# Fitting a nanobody to the helical face of an HPt domain

The surface this nanobody covers is a mostly helical patch of hydrophobic side chains, bordered by acidic residues and a lysine. It belongs to an HPt domain-containing protein from Gammaproteobacteria. Nothing here has been assayed: structures and binding effects alike are computed.

Target: MIDKQKFQEIKEIMGDGFDDFIKLFLQELQADIDILQHTADFDIIHLKAHSQKSSCLLMGAIELADIFLHIEQLAKDKKNVVKLIDKLPVLLKKISQIL

Starting nanobody: QVQLQESGGGLVQAGGSLRLSCAASGSDFTIPVHGWYRQAPGKEREFVAGIAGPSLTVYADSVKGRFTISRDNDTVYLQMNSLKPEDTAVYYCAALAWPRGNSPTRTSYWGQGTQVTVSS

Numbering is sequential along each chain, not by antibody convention. All mutations are in the binder, and each mutant is compared with the parent sequence, meaning the best design so far.

## CDR3 and CDR2 at the acidic borders

Take p.Ser108Glu, where the CDR3 serine only grazes target Glu12 and Ile13. It is predicted to weaken binding greatly. No reliable pose emerges, but repulsion from target Glu12 is a plausible cause.

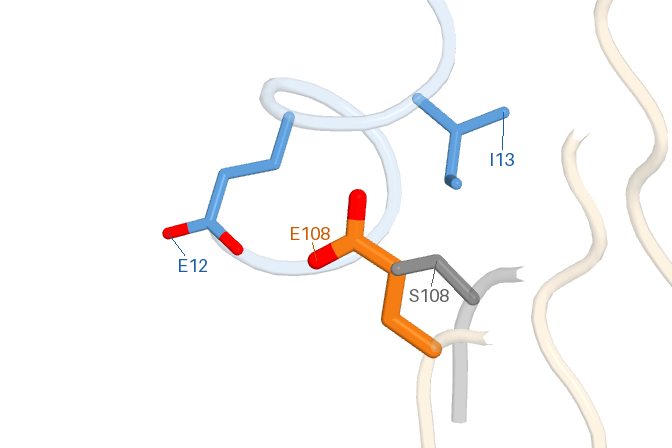
p.Ser108Glu beside target Glu12 and Ile13, with the old side chain gray, the new one orange and target residues blue. Dashes in these pictures mark polar contacts in a single prediction; only those that persist from model to model count as bonds in the text.

In p.Val33Ala + p.Leu56Arg + p.Ser103Pro, the valine rests on target Ile13 and Leu58, the leucine meets target Phe21, Leu24 and Glu28, and the serine has no stable partner. With these mutations, predicted binding improves, and this becomes the parent sequence. Arg56 keeps the hydrophobic contacts, forms a salt bridge with target Glu28 and hydrogen-bonds to target Ser55. Ala33 makes little contact and Pro103 none that lasts, so arginine's aliphatic stem and charged tip offer the likeliest explanation, though it is not tested alone.

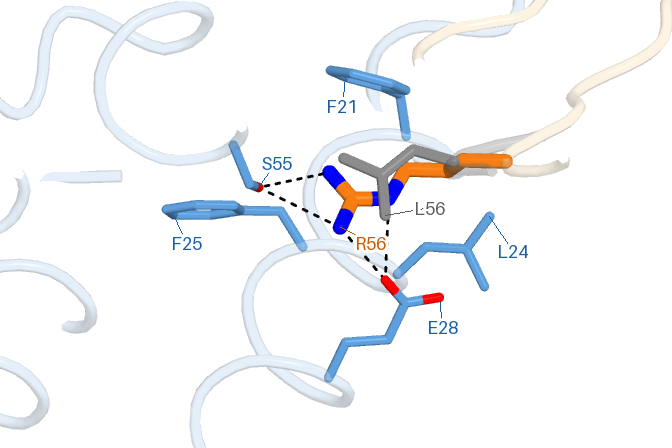
p.Leu56Arg among target Phe21, Leu24, Glu28 and Ser55.

## The hydrophobic center

Next is p.Arg56Leu + p.Leu96Tyr + p.Pro104Lys, replacing that arginine, a CDR3 leucine lying against target Glu9, Ile10 and Ile13, and an unengaged proline. The model says this likely diminishes binding severely. It gives no dependable pose; losing the salt bridge and crowding the center could both contribute.

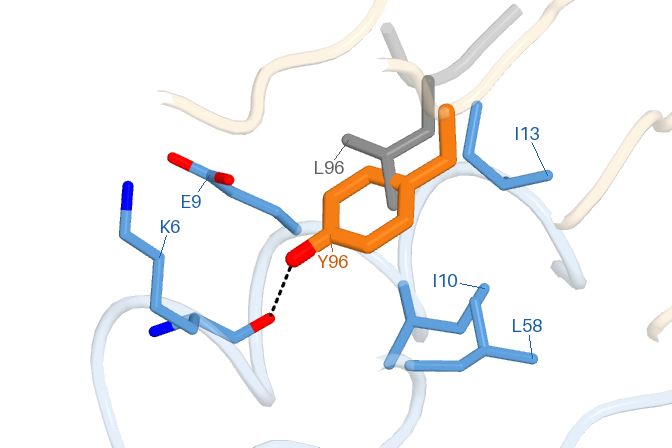
p.Leu96Tyr near target Glu9, Ile10 and Ile13.

p.Ala33Phe + p.Ile51Trp + p.Leu96Trp + p.Arg106Gln changes the same leucine. Binder Ala33 and Ile51 both skim target Met14, while Arg106 has no lasting contact in this parent. The predicted complex is far looser. Its geometry is uncertain, but three added aromatics may be too bulky.

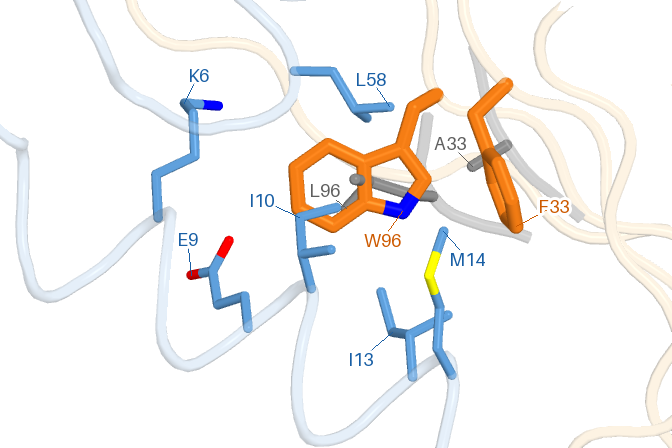
p.Leu96Trp + p.Ala33Phe near target Ile10, Ile13, Met14 and Leu58.

In p.His34Met + p.Ala52Tyr + p.Ala95Gln, binder His34 and Ala95 brush target Ile13, and Ala52 in CDR2 sits against target Phe21. Engineered into the parent sequence, these mutations sharply loosen modelled binding. With no trustworthy pose, crowding at that phenylalanine is only a guess.

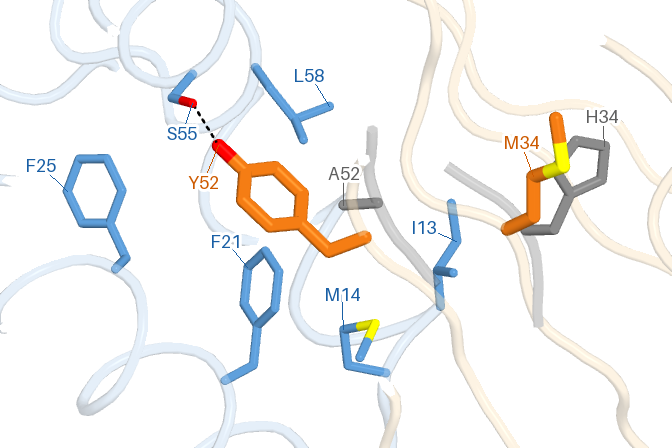
p.Ala52Tyr + p.His34Met near target Ile13, Met14 and Phe21.

## CDR3 along the target's first helix

p.Leu96Ile + p.Pro104Tyr + p.Arg106Phe + p.Ser108Asp alters the central leucine, two unengaged residues and the serine near target Glu12. The predicted binding outlook is strongly negative. Ile96 contacts target Ile10, Ile13 and Leu58, Tyr104 reaches target Leu57 and Ile62, and Phe106 lies on target Lys6 and Glu9. However, Asp108 puts a negative charge beside target Glu12, which may outweigh that packing.

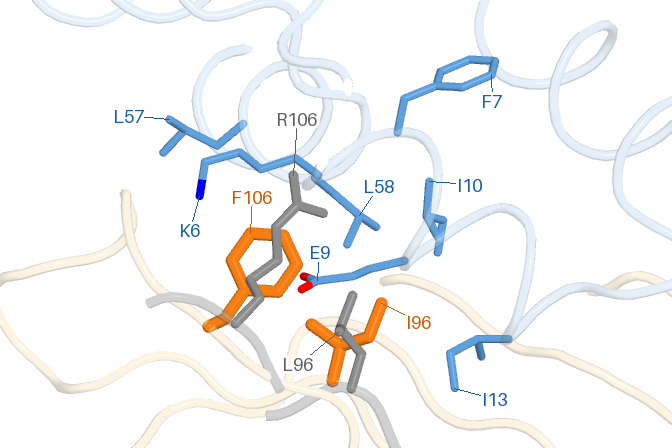
p.Leu96Ile + p.Arg106Phe near target Lys6, Glu9, Ile10 and Ile13.

p.Phe29Tyr + p.Trp98Glu + p.Arg106Ser + p.Ser108Asn revisits that arginine and serine, along with an unengaged phenylalanine and a tryptophan covering target Leu57 and Leu58. The combination is predicted to strengthen binding and is carried forward. Glu98 forms a salt bridge with target Lys6, and Ser106 hydrogen-bonds to target Lys6 and Glu9. Asn108 hydrogen-bonds to target Glu12 and the Glu9 backbone, while Tyr29 stays unengaged. This polar network probably compensates for the lost tryptophan packing and binder Tyr37's lost backbone bonds to target Ile13 and Gly15.

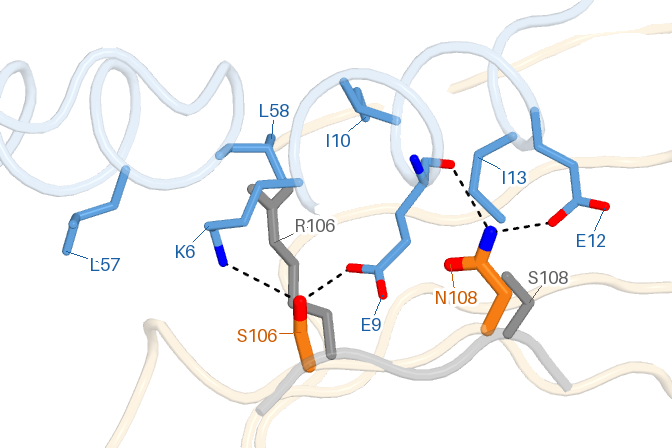
p.Arg106Ser + p.Ser108Asn along target Lys6, Glu9, Glu12 and Ile13.

p.Leu96Phe + p.Glu98Gln + p.Ser106Leu + p.Thr107Ile replaces the central leucine, two partners of target Lys6, and a threonine grazing target Glu9. With this set, predicted binding weakens greatly. No pose is convincing, though giving up the salt bridge and serine hydroxyl could undo the polar network.

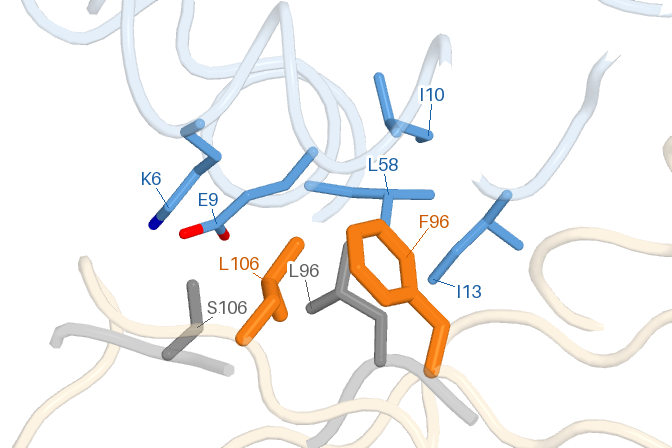
p.Leu96Phe + p.Ser106Leu near target Lys6, Glu9 and Ile13.

## CDR1 and CDR3 around target Leu58 and Ile13

In p.Pro32Phe + p.Ala33Ser + p.His34Ile, the proline and alanine lean on target Leu58, and the histidine skims target Ile13 and Met14. According to the model, binding likely falls steeply. Placement is uncertain, but CDR1 may need compact, nonpolar residues against that leucine.

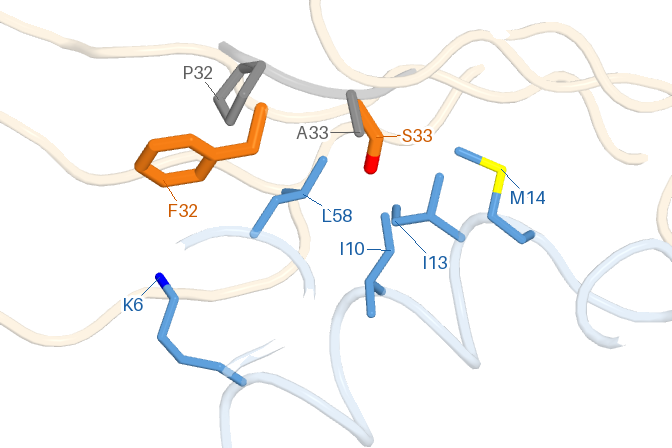
p.Pro32Phe + p.Ala33Ser overlaid on the parent's pose, near target Ile13 and Leu58.

p.Thr30Ile + p.Thr107Gly + p.Asn108Thr swaps an unengaged threonine, the threonine near target Glu9, and the hydrogen-bonding asparagine. The modelled complex is likely looser than the parent's. Ile30 and Gly107 add nothing, and Thr108 loses the asparagine's contacts, a plausible source of the decline.

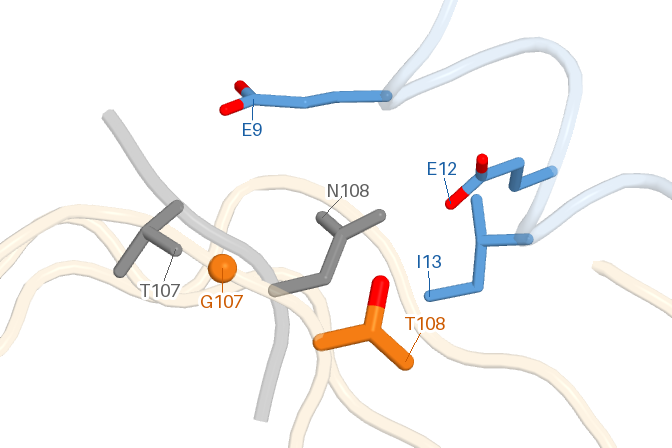
p.Asn108Thr + p.Thr107Gly beside target Glu9, Glu12 and Ile13.

p.Ala33Tyr + p.Gly35Phe + p.Thr57Pro + p.Asn108Gln also replaces that asparagine. The alanine contacts target Leu58, while the glycine and threonine graze target Ile13 and Leu24, respectively. Built into the parent sequence, the set loosens predicted binding. The nanobody adopts a different pose, with both new rings on target Phe21 and Tyr33 hydrogen-bonded to target Ser55. Gln108 merely touches target Ile13, suggesting that the added packing comes at the expense of CDR3's polar fit.

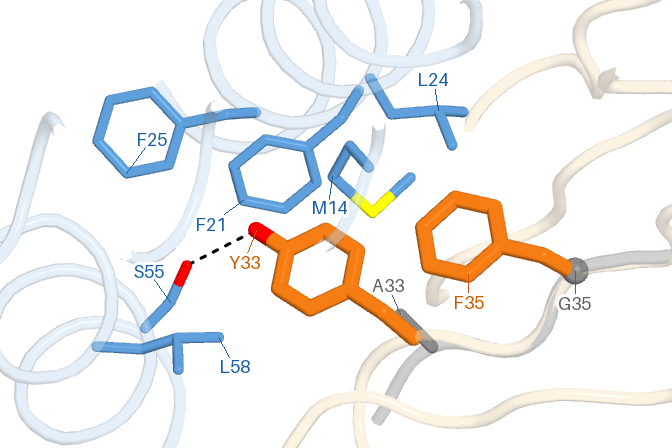
p.Ala33Tyr + p.Gly35Phe near target Met14, Phe21 and Ser55, with the parent overlaid on the new pose.

In p.Pro32Phe + p.Thr57Ser + p.Leu96Pro + p.Ser106Tyr, the old proline and leucine share target Leu58, the threonine skims target Leu24, and the serine bonds to target Lys6 and Glu9. The computed outlook is strongly negative. Phe32 and Tyr106 spread along the target's first helix, but the serine's hydrogen bonds vanish and Pro96 scarcely reaches target Ile13. The new aromatic contacts apparently cannot make up for those losses.

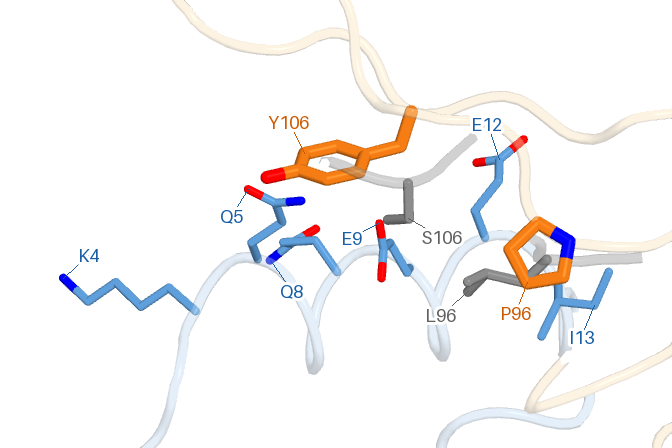
p.Ser106Tyr + p.Leu96Pro near target Gln5, Glu9 and Ile13, with the parent overlaid on the new pose.

## The tip and base of CDR3

p.Ile51Phe + p.Leu96Phe + p.Pro103His changes the isoleucine near target Met14, the central leucine, and a proline that now touches target Leu57 and makes a backbone hydrogen bond to target Lys6. Binding is predicted to weaken greatly. There is no reliable pose to explain why, although an aromatic at binder position 96 again accompanies a large loss.

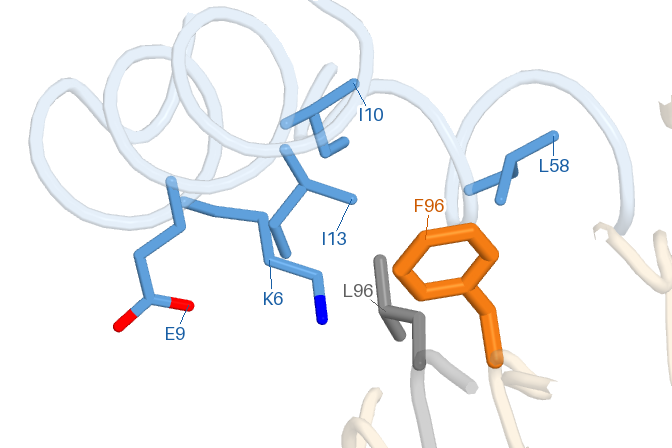
p.Leu96Phe among target Ile10, Ile13 and Leu58.

p.Ala52Ser + p.Pro103Tyr + p.Asn108Leu replaces the same proline, the alanine on target Phe21, and the asparagine bonded to target Glu9 and Glu12. With these mutations, modelled binding weakens. Ser52 keeps its contact, Tyr103 only grazes target Ile62, and Leu108 lies against target Glu12 and Ile13. Lost hydrogen bonds at both CDR3 positions are a reasonable explanation.

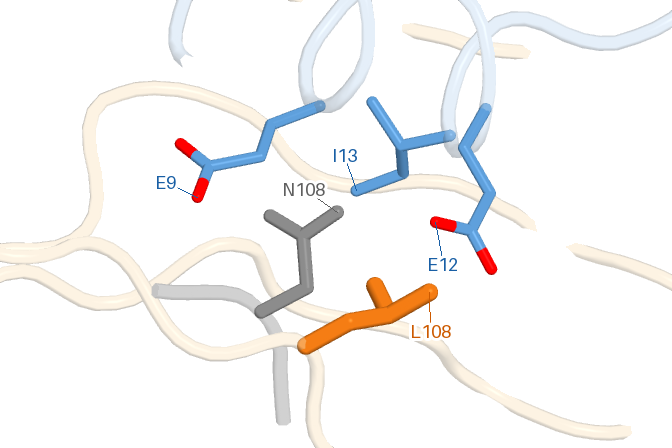
p.Asn108Leu beside target Glu9, Glu12 and Ile13.

p.Pro104Tyr replaces a proline that only brushes target Lys6. The model indicates that it likely enhances binding, and it is kept. The ring settles on target Leu57, Ile62 and Asp66 and hydrogen-bonds to the aspartate, so tyrosine seems to suit this mixed patch. The same mutation appeared earlier in a losing combination, whose other changes presumably masked it.

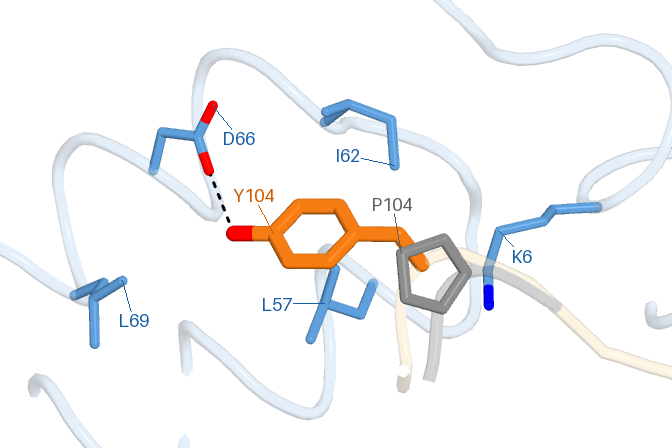
p.Pro104Tyr near target Leu57, Ile62 and Asp66.

p.Ala95Asp changes an alanine at the CDR3 base that lightly touches target Ile13. The predicted complex is far looser than the parent's. No clear pose emerges; a charge in a sheltered position may disturb the loop or the interface.

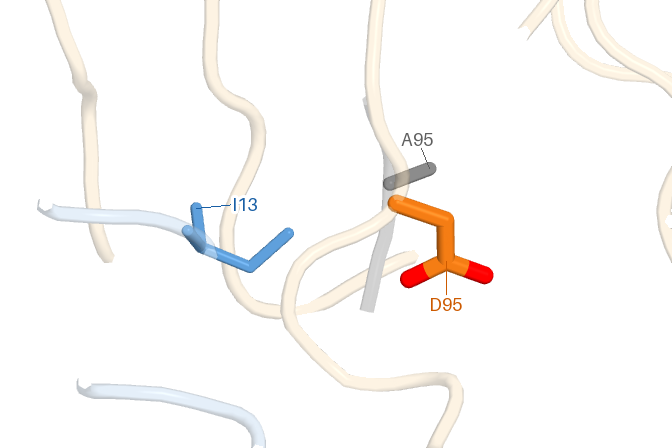
p.Ala95Asp overlaid on the parent's pose, beside target Ile13.

## The interface as a whole

The best design carries p.Phe29Tyr + p.Val33Ala + p.Leu56Arg + p.Trp98Glu + p.Ser103Pro + p.Pro104Tyr + p.Arg106Ser + p.Ser108Asn. It is predicted to bind far better than the starting nanobody, with a confidently modelled interface.

Its sequence: QVQLQESGGGLVQAGGSLRLSCAASGSDYTIPAHGWYRQAPGKEREFVAGIAGPSRTVYADSVKGRFTISRDNDTVYLQMNSLKPEDTAVYYCAALAEPRGNPYTSTNYWGQGTQVTVSS

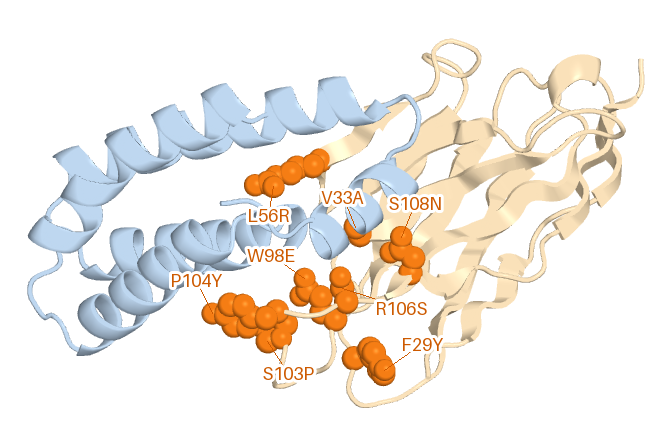
The final complex, with the target pale blue, the binder pale orange and side chains that differ from the start as orange spheres.

The predictions favor a compact hydrophobic center: binder Leu96 on target Ile10 and Ile13, Pro32 and Ala33 on target Leu58, and Ala52 and Val58 on target Phe21. Framework Phe47 covers target Met14 through Gly17.

Around that center, they favor matched polar partners: Arg56 for target Glu28 and Ser55, Glu98 for target Lys6, and neutral Ser106 and Asn108 for target Glu9 and Glu12. Pro103 and Tyr104 extend the interface over target Leu57, with Tyr104 the only gain tested alone.

They disfavor acids at binder positions 95 and 108. Mutants that replace Leu96 or Asn108, or put aromatics at binder positions 32, 33, 51 or 52, also consistently fare worse, though that evidence comes entirely from combinations.